User: What surface does this 92-residue minibinder cover on its target, a bacterial DUF4129 domain-containing protein?

Target: MWILTTIGFFSIVQKPRQSGLTIRSRVATDLDRLRTTYLPTLSATVAGAGTDYPYRATVGREEFALALAQIARDITYANFKGEVARRHGHERERTYSKVWGVLQELEGGSS

Starting binder: GEEAKEHIKDLLKNKGLDLGQLEKMGITKKNLNDLAEVFSELKEESKKTGIKIDAKIVKEAMEEAKKRFGFTDKQAAILTVLLFNLVRMFVN

Predicted structure:
Amino acid sequence: MWILTTIGFFSIVQKPRQSGLTIRSRVATDLDRLRTTYLPTLSATVAGAGTDYPYRATVGREEFALALAQIARDITYANFKGEVARRHGHERERTYSKVWGVLQELEGGSS
Amino acid sequence: GEEAKEHIKDLLKNKGLDLGQLEKMGITKKNLNDLAEVFSELKEESKKTGIKIDAKIVKEAMEEAKKRFGFTDKQAAILTVLLFNLVRMFVN
């Protein structure tokens, strides 16, 4: 799963033989905000793990599900990019706008 | 107390959870009663000290509660997230 939220961008996977989930980020402070805002049981951030993402932590499946539900209930903004700019500045907003632009390609996609 | 138990009921309704779903996660009625006690104590301590309850305080409180009430590691992890949500909804 990939999620873009007002607190960060995360990749969530279950690795082979893992009982819980691995949450990965491009930015260490995204995992820090997740831990302090929604997910106090998220493990300490591991840097430089030799994967596609420079930062990762682990958490139980049920704890992540509860946190994700709370993230959804906290949606009070009318414009996601505007809220990202207010919280984290225009550099982060511009990056997410490029993702939004790339995802427009789905409108002309085959299926 | 009874107020804390009512707050837990409101939290579970807000998350669309019932006792059957909690049992599948390994959470018992006793665990929820113990959680209500921890929440009440934490709320009262915060009121007396004026210290805002953050994720570190919640985690420390649950580590102590795990020893006090004999929670399993899995129970403590789930109850920590529930406690954090209770604090967010009804204290901070």

Reply: It covers a mostly helical surface: Thr36 to Tyr38, the adjoining loop with Pro40 and Thr41, and a stretch where Leu66 lies between Glu62 and Glu63 at one end and Gln70, Arg73 and Asp74 at the other. All structures and outcomes here are computed predictions, not measurements. Each trial edits the incumbent, the best design so far.

User: What does F84V/R88G do?

Reply: In binder helix 5, Phe84 rests against the target's Thr37, Tyr38 and Pro40, while Arg88 touches Tyr38 and forms a salt bridge with Asp74. The pair is predicted to be strongly deleterious and is dropped. No reliable pose emerges, perhaps because shrinking both side chains sacrifices packing and charge pairing.

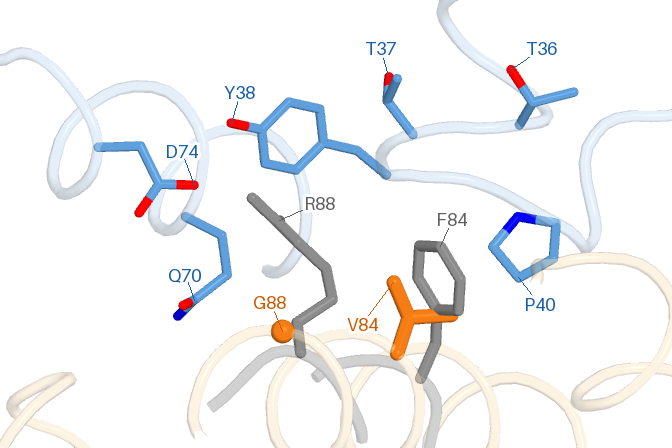
F84V/R88G near target Tyr38, Pro40 and Asp74, with old side chains gray, new ones orange and target residues blue. Here and below, any dashes link polar atoms that lie close in one sampled model; only those that persist from model to model count as bonds in the text.

User: What about N85Q?

Reply: Asn85, in binder helix 5, only grazes target Gln70. The modelled interface improves greatly, making this the incumbent. Gln85 hydrogen-bonds to the backbone of target Leu66, probably because an extra methylene brings its amide within reach. Binder Lys15 gives up its own bond to that backbone, and Arg88 leaves target Tyr38.

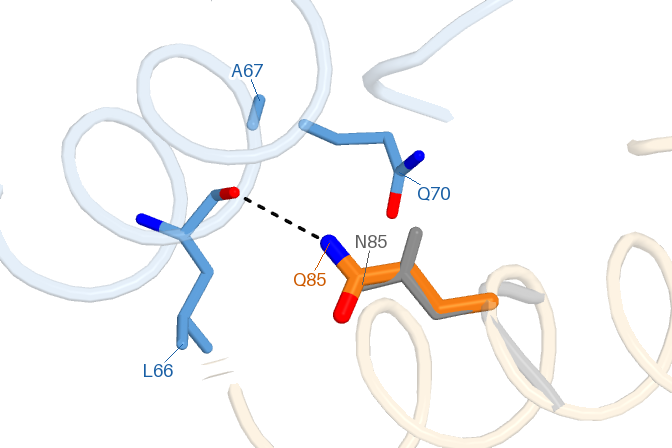
N85Q beside target Leu66, Ala67 and Gln70.

User: And K15L/A55Q?

Reply: Lys15, in binder helix 1, now hydrogen-bonds to target Gln70 and lies against the similarly charged Arg73. Ala55, in helix 4, touches target Thr36 and Pro40. The edits are predicted to be neutral, so the incumbent stays. Leu15 makes only glancing contact, while Gln55 keeps alanine's partners. Relief of repulsion may offset the lost hydrogen bond.

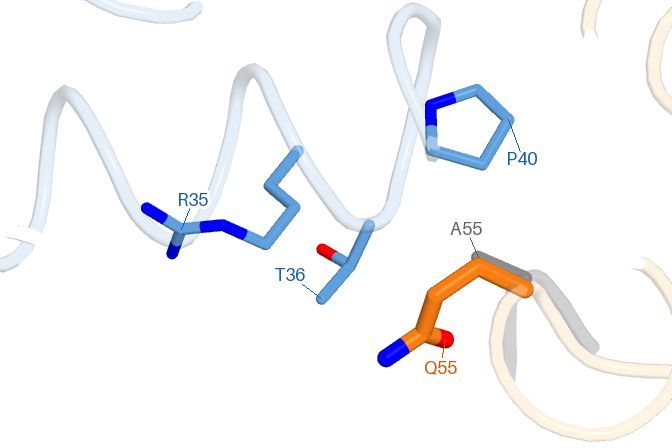
A55Q with target Arg35, Thr36 and Pro40.

User: How does V81L/Q85R fare?

Reply: Val81, in binder helix 5, sits against target Glu63 and Leu66, and Gln85 bonds to the Leu66 backbone. The variant is expected to be a much weaker binder. It has no dependable pose; the larger side chains may crowd Leu66, but neither can be singled out.

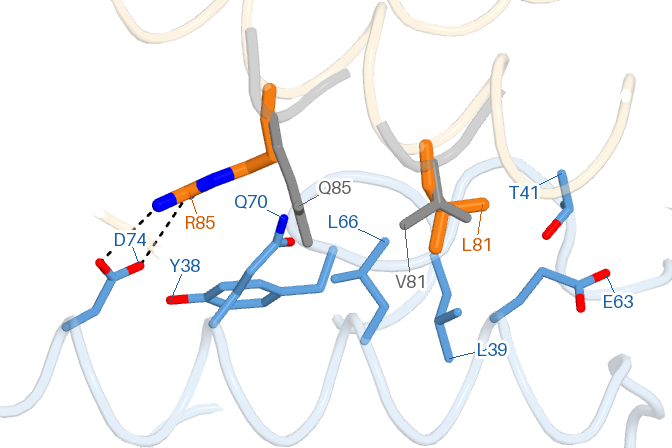
V81L/Q85R near target Glu63, Leu66 and Gln70.

User: What happens with F84L?

Reply: Binder Phe84 covers target Thr37, Tyr38 and Pro40. The predicted effect is negative. Leu84 touches the same residues, and elsewhere binder Lys15 trades its hydrogen bond with target Gln70 for a salt bridge with Asp74. A flat ring plausibly fits this patch better than a branched chain.

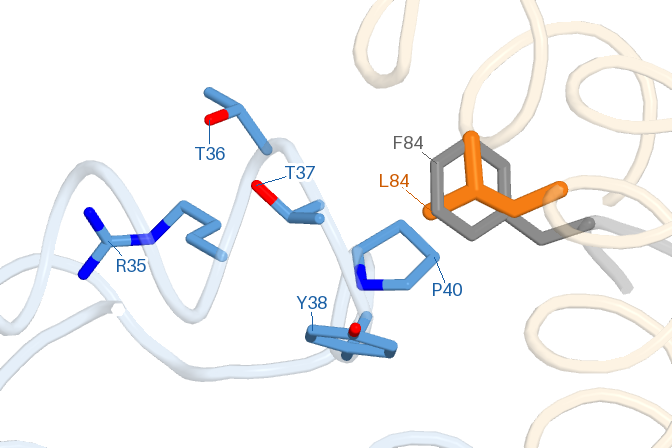
F84L against target Thr37, Tyr38 and Pro40.

User: And with R88H?

Reply: Binder Arg88 lies along target Gln70 and pairs with Asp74. The modelled interface deteriorates. His88 scarcely reaches either, probably because histidine is too short, and too seldom charged, to sustain the salt bridge.

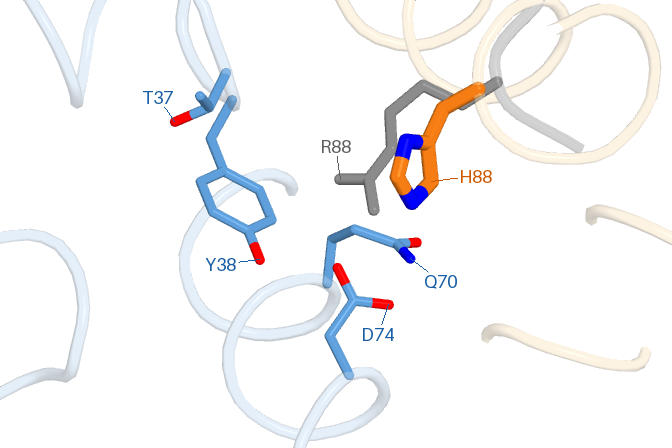
R88H beside target Gln70 and Asp74.

User: What is predicted for T80R/F84I?

Reply: Thr80, in binder helix 5, meets the target loop at Pro40 and Thr41, next to Phe84's patch of Thr37, Tyr38 and Pro40. This variant is far less likely to bind, by the model. It cannot be placed with confidence, which could reflect arginine's bulk, the missing ring or both.

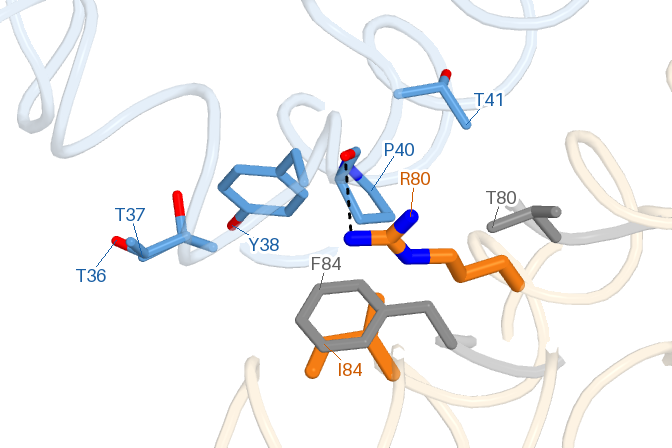
T80R/F84I near target Tyr38, Pro40 and Thr41.

User: What about T80I alone?

Reply: Binder Thr80 brings a methyl and a hydroxyl to target Pro40 and Thr41. The predicted effect is strongly negative. Ile80 touches the same pair, so the contacts do not explain it. The loop may favor a small, polar neighbor.

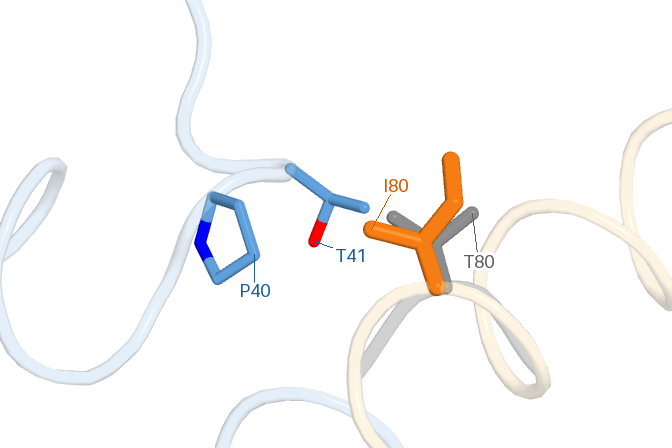
T80I against target Pro40 and Thr41.

User: How about N14Q/A77G?

Reply: Asn14, in binder helix 1, hydrogen-bonds through its backbone to target Arg73, and Ala77, in helix 5, touches target Glu63. The pair is predicted to be beneficial and joins N85Q in the incumbent. Gln14 keeps the backbone bond, Gly77 only brushes target Thr41 and Glu63, and binder Ile78 loses contact with Glu63. These contacts offer no clear reason for the gain, and neither edit can be credited alone.

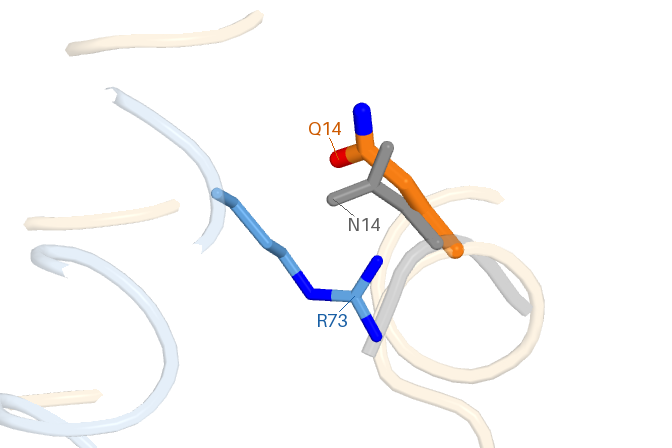
N14Q beside target Arg73.

User: What does M25R/F84Y do?

Reply: Met25, in binder helix 2, leans on target Glu62, and Phe84 still covers target Thr37, Tyr38 and Pro40. A much weaker binder is expected, and no trustworthy pose is found. The patch may lack room for tyrosine's hydroxyl, though Arg25 could equally be responsible.

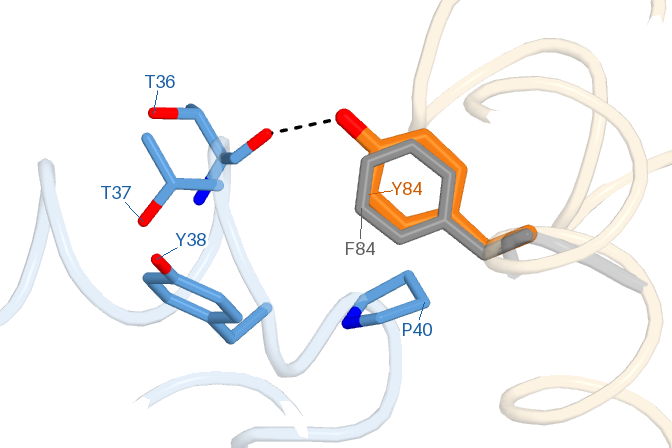
F84Y with target Thr37, Tyr38 and Pro40.

User: And K15R/F84A?

Reply: Binder Lys15 bonds to target Gln70 near Arg73, while Phe84 occupies that same patch. The modelled interface deteriorates sharply. Arg15 reproduces lysine's contacts, but Ala84 retains only target Pro40. Lost packing against Thr37 and Tyr38 is the likelier cause, although the edits are not separated.

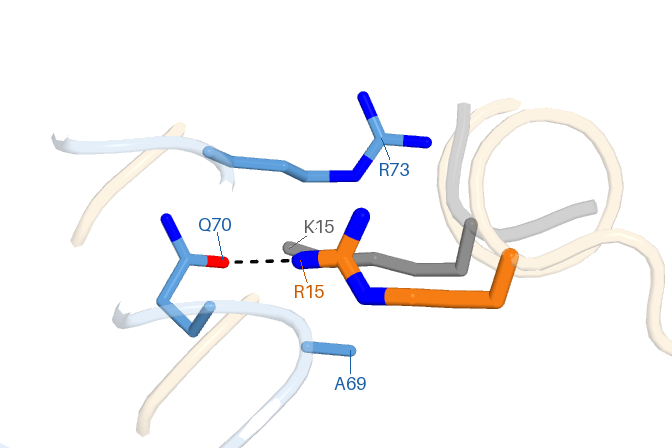
K15R near target Ala69, Gln70 and Arg73.

User: How does K59W fare?

Reply: Lys59, in binder helix 4, touches target Pro40 in the incumbent. The edit is predicted to be highly deleterious. Without a reliable pose the reason is uncertain, but a rigid indole may not fit where flexible lysine does.

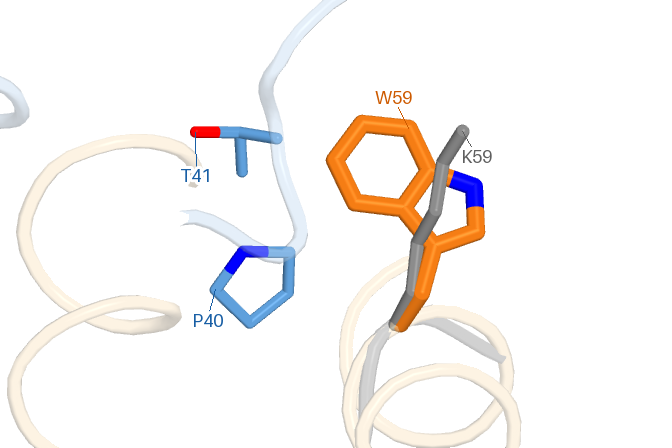
K59W laid onto the incumbent's pose, near target Pro40 and Thr41.

User: What about M25K/G77P?

Reply: Binder Met25 contacts target Glu62, and Gly77 skims target Thr41 and Glu63. By the model, binding becomes much less likely. Lys25 adds a salt bridge to Glu62 and Pro77 rests on Glu63, so the contacts do not account for this. Proline might disturb helix 5 by restricting its backbone, but its effect is not isolated.

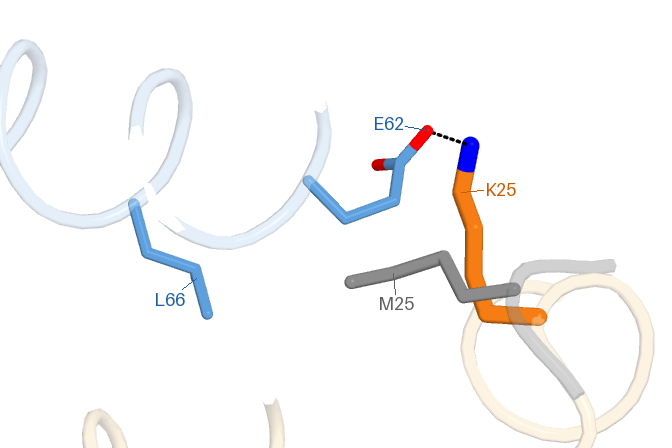
M25K beside target Glu62 and Leu66.

User: What happens with A55V/R88Q?

Reply: Binder Ala55 meets target Thr36 and Pro40, and Arg88 engages target Gln70 and Asp74. The predicted effect is large and negative. Val55 keeps alanine's partners, whereas Gln88 merely grazes target Thr37. The lost salt bridge is a likely contributor, as with R88H, and valine's bulk may add to it.

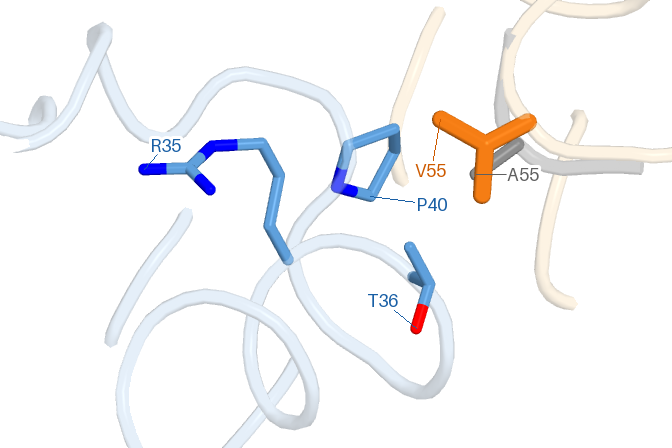
A55V with target Arg35, Thr36 and Pro40.

User: And Q85S/R88L?

Reply: Binder Gln85 bonds to the target's Leu66 backbone, and Arg88 reaches its Gln70 and Asp74. The result is expected to be a far weaker binder. Neither new residue holds a consistent contact, the binder shifts, and its Ala55 leaves target Thr36 and Pro40. Serine is presumably too short for the hydrogen bond, and leucine has no charge to offer.

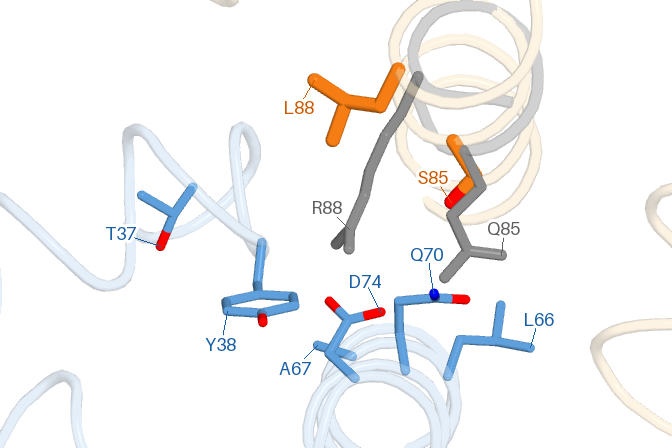
Q85S/R88L near target Leu66, Gln70 and Asp74.

User: What does G77D/L82Y do?

Reply: In binder helix 5, Gly77 lightly touches target Thr41 and Glu63, and Leu82 lies against target Leu66. The pair is predicted to be strongly deleterious and yields no dependable pose. Aspartate may repel Glu63, or tyrosine may be too large beside Leu66.

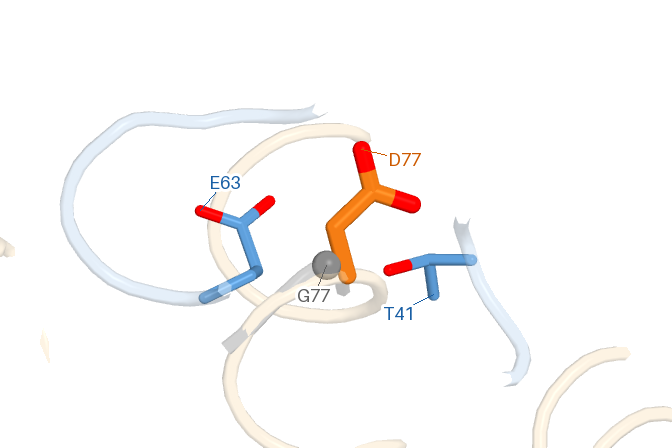
G77D beside target Thr41 and Glu63.

User: Which design comes out best?

Reply: The incumbent carrying N14Q/A77G/N85Q. Its interface is confidently predicted, and it is expected to be a much stronger binder than the starting design.

Final binder: GEEAKEHIKDLLKQKGLDLGQLEKMGITKKNLNDLAEVFSELKEESKKTGIKIDAKIVKEAMEEAKKRFGFTDKQAGILTVLLFQLVRMFVN

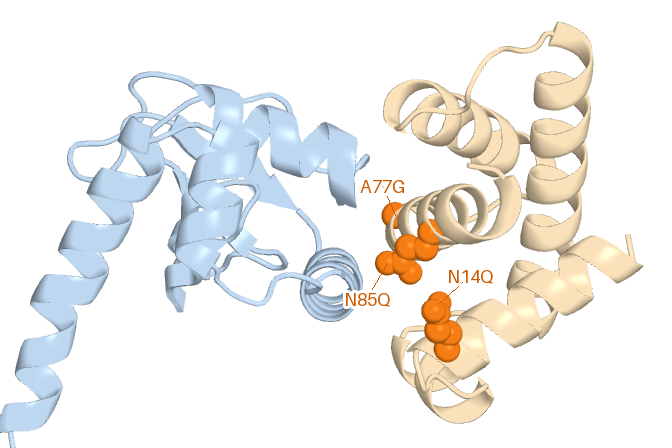
The final complex, with the target pale blue, the binder pale orange and side chains that differ from the start as orange spheres.

User: What does this target want from a binder?

Reply: The predictions favor an interface carried by binder helix 5. Single edits support glutamine at 85 to reach the target's Leu66 backbone, phenylalanine at 84 to cover Thr37, Tyr38 and Pro40, arginine at 88 to pair with Asp74, and threonine at 80 against the loop. Paired edits suggest, less firmly, keeping the binder's aliphatic Val81 and Leu82 against target Leu66. Binder Gln14 and Gly77 are supported only as a pair, and positions 15 and 55 tolerate a joint change to leucine and glutamine.

The predictions disfavor replacing the phenyl ring at 84, removing the charge at 88, and placing isoleucine at 80 or tryptophan at 59 beside target Pro40. Proline or aspartate at 77 is also suspect, though each appears only alongside another edit.